Substitutions in a minibinder directed at CzcR

The target was the transcriptional activator protein CzcR, represented by this sequence: MSTKLLLVEDNASTRASLLETLAATPFVVSCANDGLDGLNQAKATPFDVVLIDHKMPLMDGLSLIRTLRTLPAYAQTPLILLSTQDSSQLDEMGQRSGADLSLAKPVDGQRLLELLADLWQTMQTPKQSAQI

The starting design was a 67-residue minibinder with two helices: SPMTKAEKRALFAAVYDPFEAESDRKLAELRARGASDDEIDDLENRITRVILFLVSLYDAMMAMDDQ

Modelled complex:
Amino acid sequence: MSTKLLLVEDNASTRASLLETLAATPFVVSCANDGLDGLNQAKATPFDVVLIDHKMPLMDGLSLIRTLRTLPAYAQTPLILLSTQDSSQLDEMGQRSGADLSLAKPVDGQRLLELLADLWQTMQTPKQSAQI
Amino acid sequence: SPMTKAEKRALFAAVYDPFEAESDRKLAELRARGASDDEIDDLENRITRVILFLVSLYDAMMAMDDQ
């Protein structure tokens, strides 16, 4: 049982840096170069976590997050917005679009690893009070 | 003549990118005026409906070559 992470990031050097950090995690990582590519990959394969850059060509991160939340497979999936600044307005816009949280760029590798470790633990011990 | 995947993607971008830019600008204007959460939600919902429509057109274009 592998846990899958989709990284949606158009900048090649940022993507390479994030992939280096992500290599220390138990996630199997796929990359998308823009929001449309990210949406297409997300529709083809259910991911357990999606990291999404805010500003990208061809569907920015907020638009992508809002669209993913319309898909049943992504109703509960952790969606993490990567932004250029840690502003309360952008954090609010991300949450209204359906993001679970945001991280300021440049992304601190230790902070990202701590976040992903917490998320991975949640996936190993299902805590939802599932009433179906 | 049939369009390539790159041409279909470029056609989508030519429609989608200006729509997204205008949507971002309208949302920024609402926030700058202190618009209510309900007003912002209403605009965001309308934007999302258009995005879903544009994506459905793109999906249809991509599926045409599979027929």

The site on CzcR comprised the helical residues L36, D37, L39, N40, K43, S63, R66, T67, T70, Q89, E92, M93 and R96, together with the loop residues D34, L58, M59 and D60. All structures and binding effects described here came from computational prediction rather than measurement. Each step made substitutions in the current lead, the best binder up to that point.

The first step introduced I51L in helix 2 of the starting design, which had no reliable placement on the target and hence no assignable contacts. The variant was predicted to underperform the current lead. Its own placement was also uncertain, leaving the cost of this change in side-chain branching unexplained.

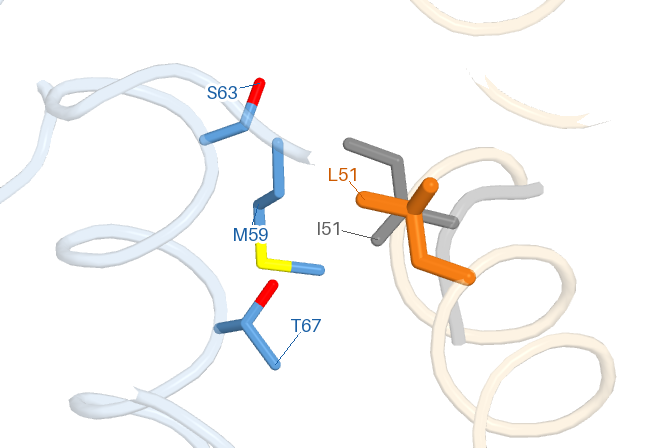
I51L is shown with the old side chain in gray, the new one in orange, and target M59, S63 and T67 in blue. Each close-up shows one of several predicted models, with close polar atoms joined by dashes; the discussion ignores those that don't recur across predictions.

T48K put a long, positive side chain in helix 2, in place of a threonine with no established partners. This binder was expected to engage the target less tightly than the current lead. No dependable binding mode emerged to suggest why.

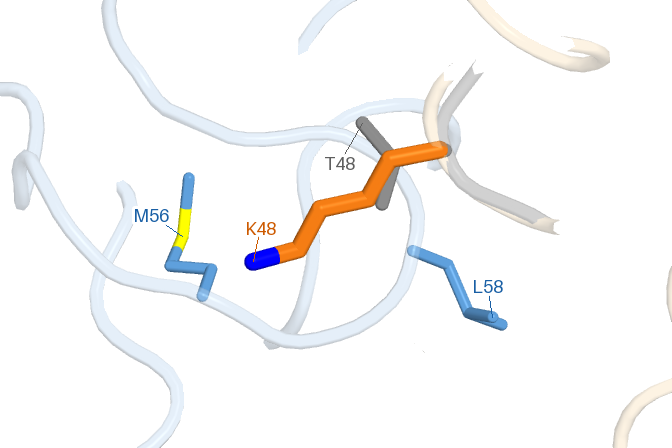
T48K is shown with target M56 and L58, the old binder being superimposed on the new pose.

N45V exchanged a polar helix 2 residue, likewise without known contacts, for a hydrophobic one. Modelling indicated essentially unaltered binding. The binder's position remained unresolved, and the starting design was retained.

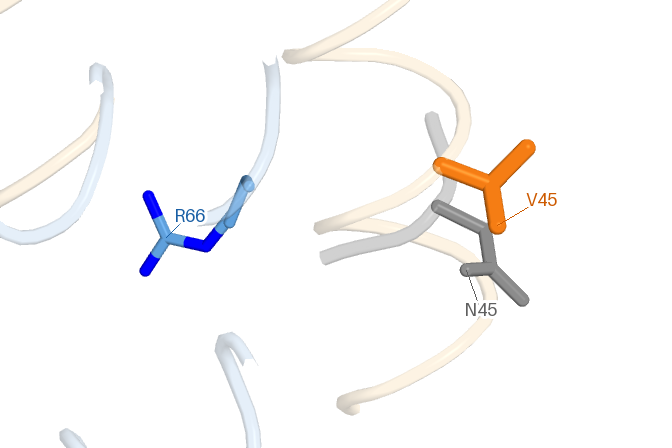
N45V is shown with target R66.

Y16L removed an aromatic ring of undetermined role from helix 1. Carrying it, the binder was impaired in predicted binding relative to the current lead. Again, no trustworthy contacts were available to explain the result.

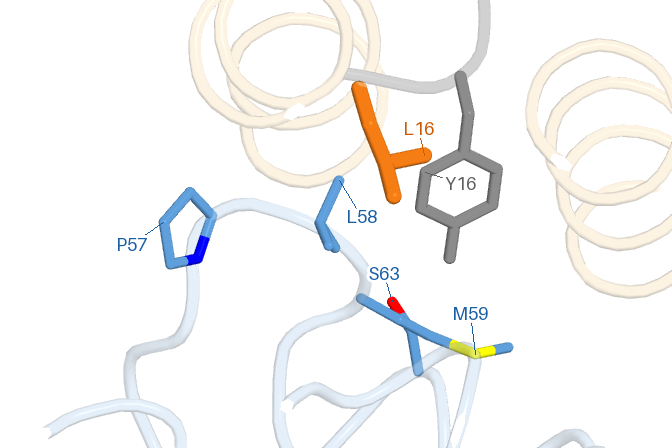
Y16L is shown with target P57, L58, M59 and S63.

D24N converted a helix 1 aspartate, whose contacts were undefined, to its neutral amide. The computed effect on binding was strongly favorable, and the variant became the current lead. The binder now adopted a well-defined pose in which N24 formed a hydrogen bond to target D60. The aspartate had plausibly been repelled by D60, whereas asparagine could donate a hydrogen bond from a side chain of similar size.

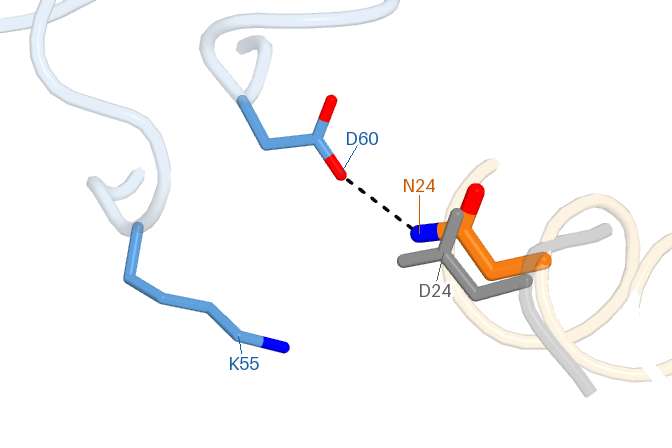
D24N is shown with target K55 and D60.

A13V enlarged a helix 1 alanine that rested against target L58. The variant was predicted to rank below the current lead. Valine still met L58, but binder R9 no longer did, suggesting that the branched side chain disturbed the neighboring packing.

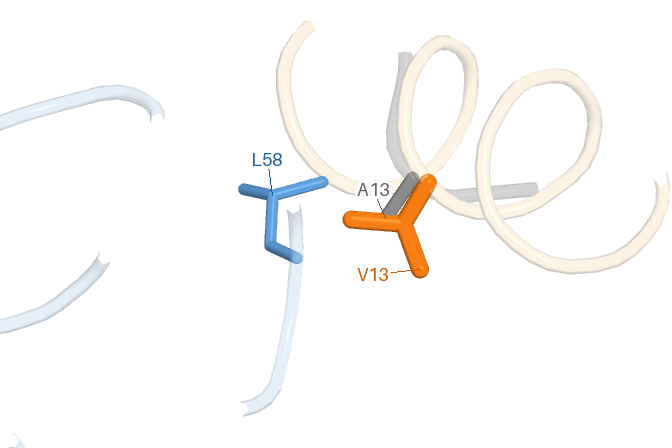
A13V is shown with target L58.

Y58F removed the hydroxyl from a helix 2 tyrosine lying against target L36. On computational assessment, the binder underperformed the current lead. The ring kept its L36 contact, while binder R9 lost contact with target L58. These changes did not explain what the hydroxyl had contributed.

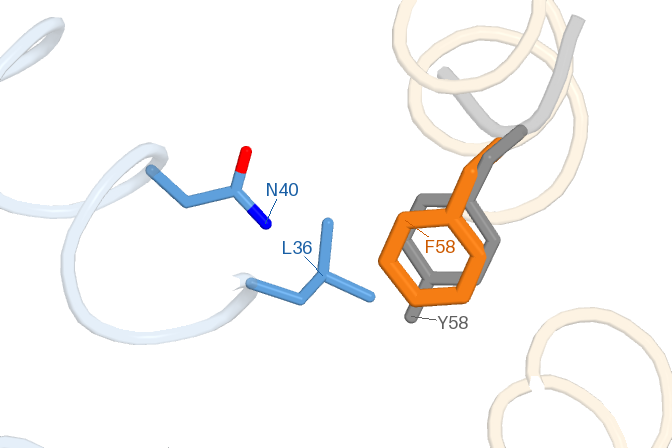
Y58F is shown with target L36 and N40.

D41E+I51P altered helix 2, where D41 formed a salt bridge with target R96 and I51 grazed target M59, S63 and T67. The binder bearing both was predicted to engage far less tightly than the current lead. It could no longer be placed reliably. Proline lacks a backbone amide hydrogen and may have disrupted the helix, although neither substitution was tested alone.

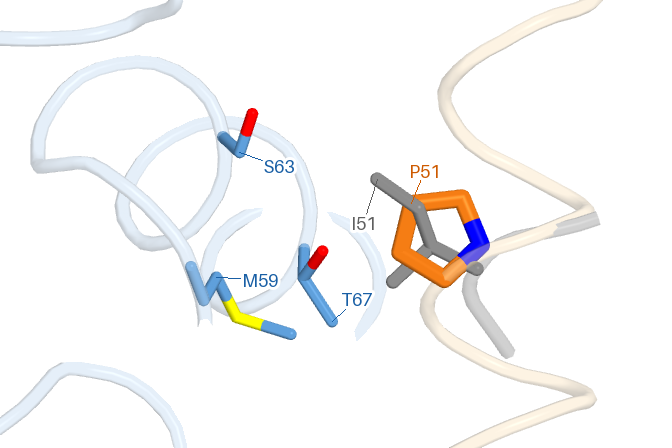
I51P is shown with target M59, S63 and T67.

E20M replaced a helix 1 glutamate that lay against target M59 and D60 and hydrogen bonded to S63 and the D60 backbone, despite the nearby negative charge of D60. The model gave impaired binding relative to the current lead. Methionine only brushed S63. Binder T48 gained contact with target R66, but R9 left target L58 and N24 lost its bond to target D60. Losing the polar network probably outweighed any relief of repulsion.

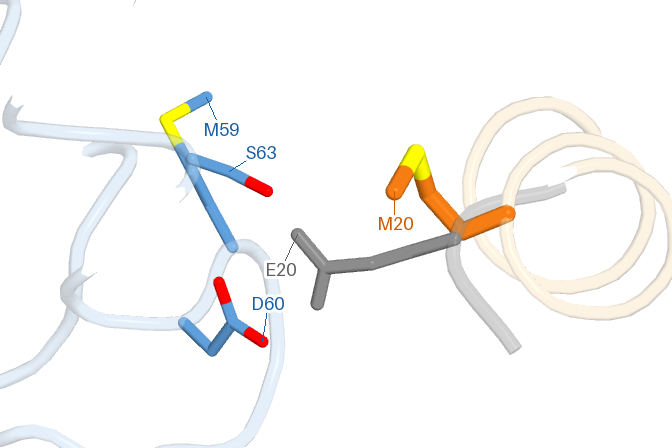
E20M is shown with target M59, D60 and S63.

E20H exchanged the same hydrogen-bonding glutamate for histidine. Relative to the current lead, this binder was severely impaired in modelled binding. No reliable pose remained, perhaps because the ring reproduced neither the reach nor the charge of glutamate.

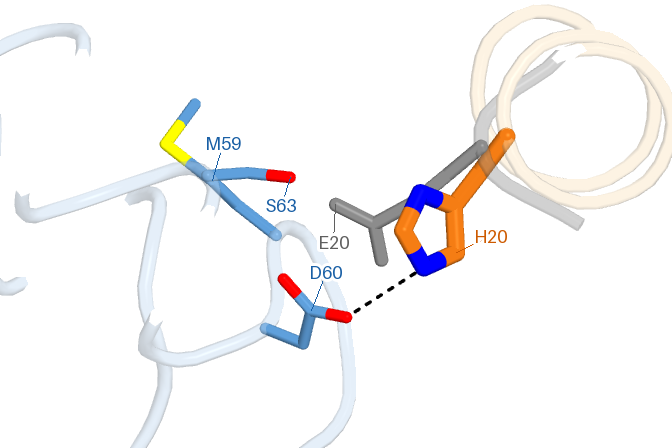
E20H is shown with target M59, D60 and S63.

A13L+R31P changed helix 1, where A13 contacted target L58 and R31 leaned on target M93 near the similarly charged R96. The predicted effect was highly unfavorable compared with the current lead. The binder lost its defined placement. Helix distortion by proline or crowding by leucine could have been responsible, and the step did not separate them.

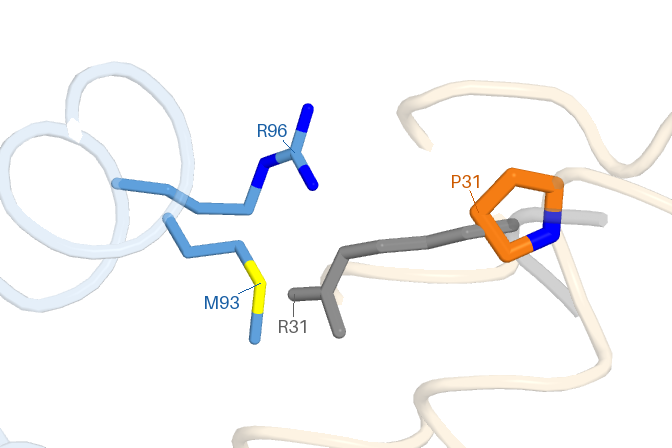
R31P is shown with target M93 and R96.

I40S+E44I affected helix 2, where I40 lay against target R96, and E44 lay against target R66 and formed salt bridges with both arginines. The variant was expected to rank alongside the current lead and was not adopted. Serine scarcely reached R96, while I44 kept the R66 packing without either salt bridge. Binder R31 was no longer close to R96, so reduced repulsion may have offset the losses.

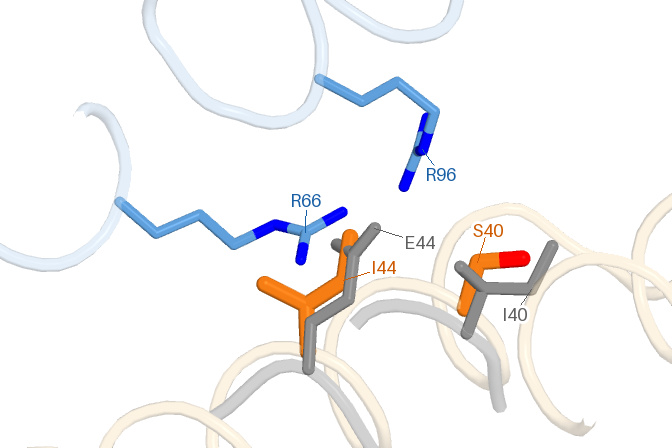
I40S+E44I is shown with target R66 and R96.

I40L changed only the branching of the side chain resting on target R96. The variant was predicted to outperform the current lead and replaced it, now carrying D24N+I40L. Leucine retained the R96 contact, although binder E44 lost its packing and salt bridge with target R66. The contacts did not account for the gain, which may have reflected leucine's greater helix propensity or a better fit along the arginine's aliphatic stem.

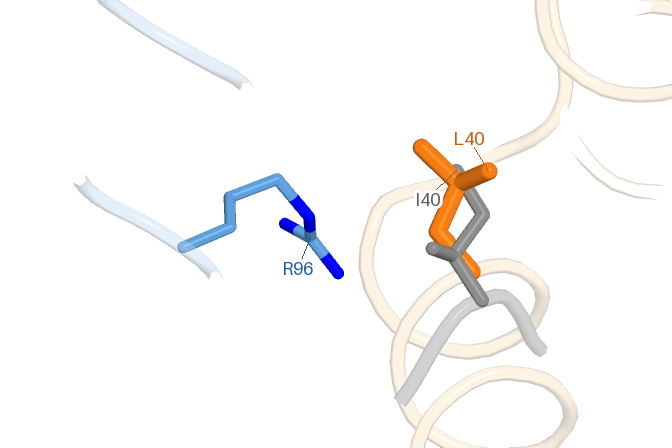
I40L is shown with target R96.

L40P replaced this leucine beside target R96 with proline. The resulting binder was computed to engage much less tightly than the current lead. P40 had no persistent partner, binder R31 left target M93, and E44 lost its salt bridge to R96, although L52 gained contact with target T67. A local distortion of helix 2 could explain why the losses spread beyond position 40.

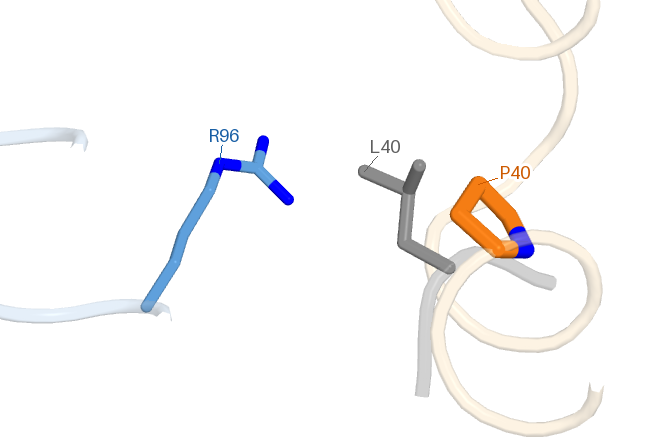
L40P is shown with target R96.

D37E lengthened a helix 2 aspartate that formed a salt bridge with target R96 close to the negative target E92. Modelling showed binding about equal to that of the current lead, which was kept. Glutamate preserved the bridge and avoided E92, suggesting that this repulsion had cost little.

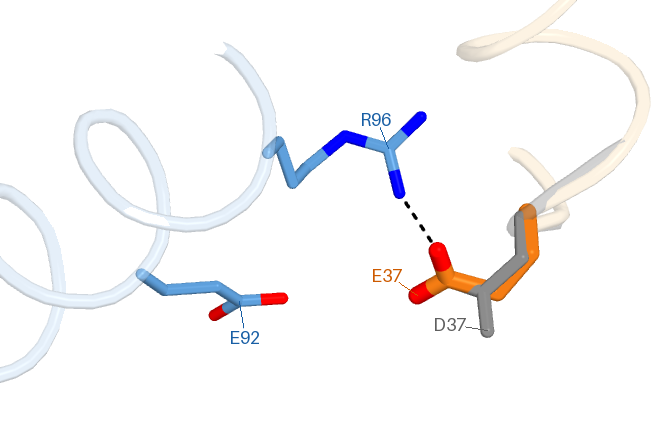
D37E is shown with target E92 and R96.

F12W+N24F enlarged two helix 1 residues, of which F12 contacted target L36 and L58 and N24 hydrogen bonded to target D60. Carrying the pair, the binder was greatly impaired in predicted binding relative to the current lead. W12 kept only L36, and F24 lay against target D60 and L62 without the hydrogen bond. Binder R31 and L52 also lost target M93 and T70, respectively. Added bulk and the missing donor were plausible causes, but neither substitution was isolated.

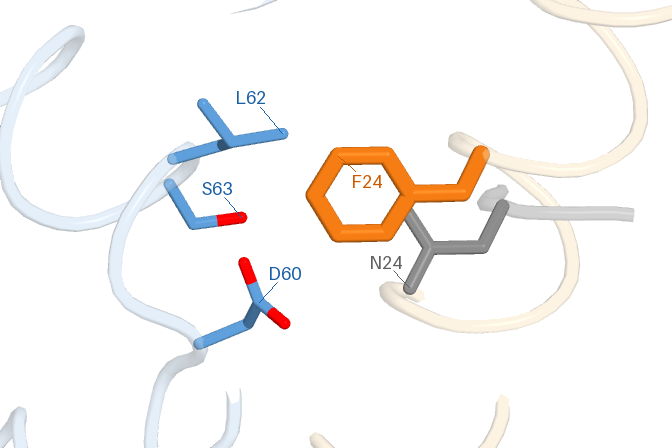
N24F is shown with target D60, L62 and S63.

D17N+M62E neutralized a helix 1 aspartate that skimmed target L58 and placed a charge at a helix 2 position with no lasting target contact. The computed effect was favorable, and both substitutions entered the current lead. N17 still only skimmed L58 and E62 had no stable partner, so the contacts offered no explanation. Longer-range electrostatics or binder stability may have contributed, through either substitution or both.

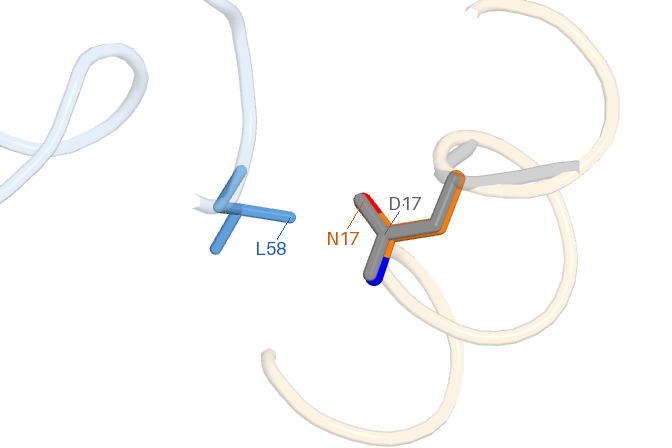
D17N is shown with target L58.

E20Q gave an amide to the glutamate that engaged target M59, D60 and S63. The variant was predicted to rank below the current lead. Glutamine preserved the packing and hydrogen bonds, binder E44 regained contact with target R66, and binder D37 moved clear of target E92. These contacts did not explain the decline. Together with E20M and E20H, the result suggested that the carboxylate itself mattered.

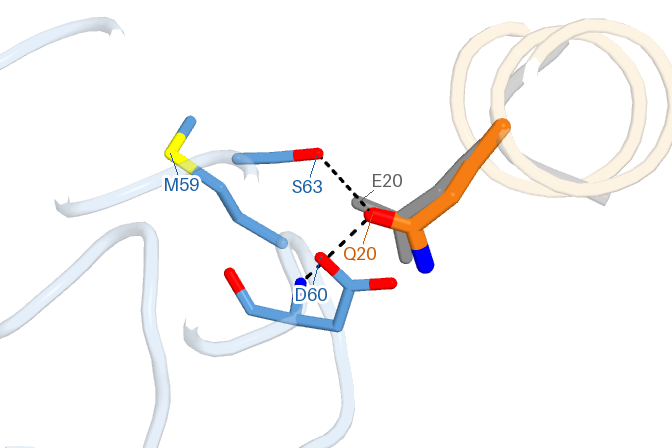
E20Q is shown with target M59, D60 and S63.

The best design overall carried D17N+D24N+I40L+M62E, had a confidently modelled interface, and was predicted to bind far better than the starting design. Its sequence was: SPMTKAEKRALFAAVYNPFEAESNRKLAELRARGASDDELDDLENRITRVILFLVSLYDAMEAMDDQ

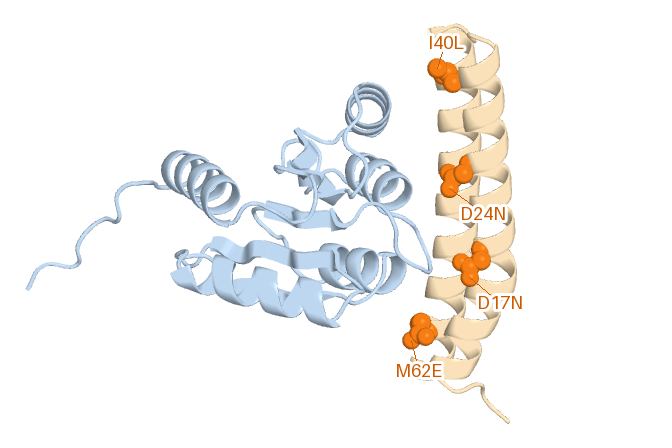
The final complex is shown with the target in pale blue, the binder in pale orange, and side chains that differ from the start as orange spheres.

Taken together, the predictions favored precise polar contacts around target D60 and S63. Binder position 24 was best served by a small neutral hydrogen-bond donor, asparagine, which gave the largest predicted gain. Position 20 preferred glutamate to every replacement tried, even with a like charge nearby. Hydrophobic packing extended the modelled interface, with binder F12 on target L36 and L58, Y16 on M59, Y58 on L36, V55 on L39 and L52 on T70. The predictions supported keeping both tyrosines and a small alanine at position 13.

Around target R96, the favored arrangement combined leucine at binder position 40 with acidic side chains at 37, 41 and 44, while binder R31 rested on target M93. Either acid served at 37, and E44 was replaceable at least in combination with I40S. Further salt bridges joined binder R9 to target D34 and binder D59 to target K43. The predictions argued against a negative charge at position 24 and the loss of glutamate at 20. They also disfavored every variant that put proline into these helices or added bulk at 12, 13 or 24, although several of those substitutions were tested only in pairs.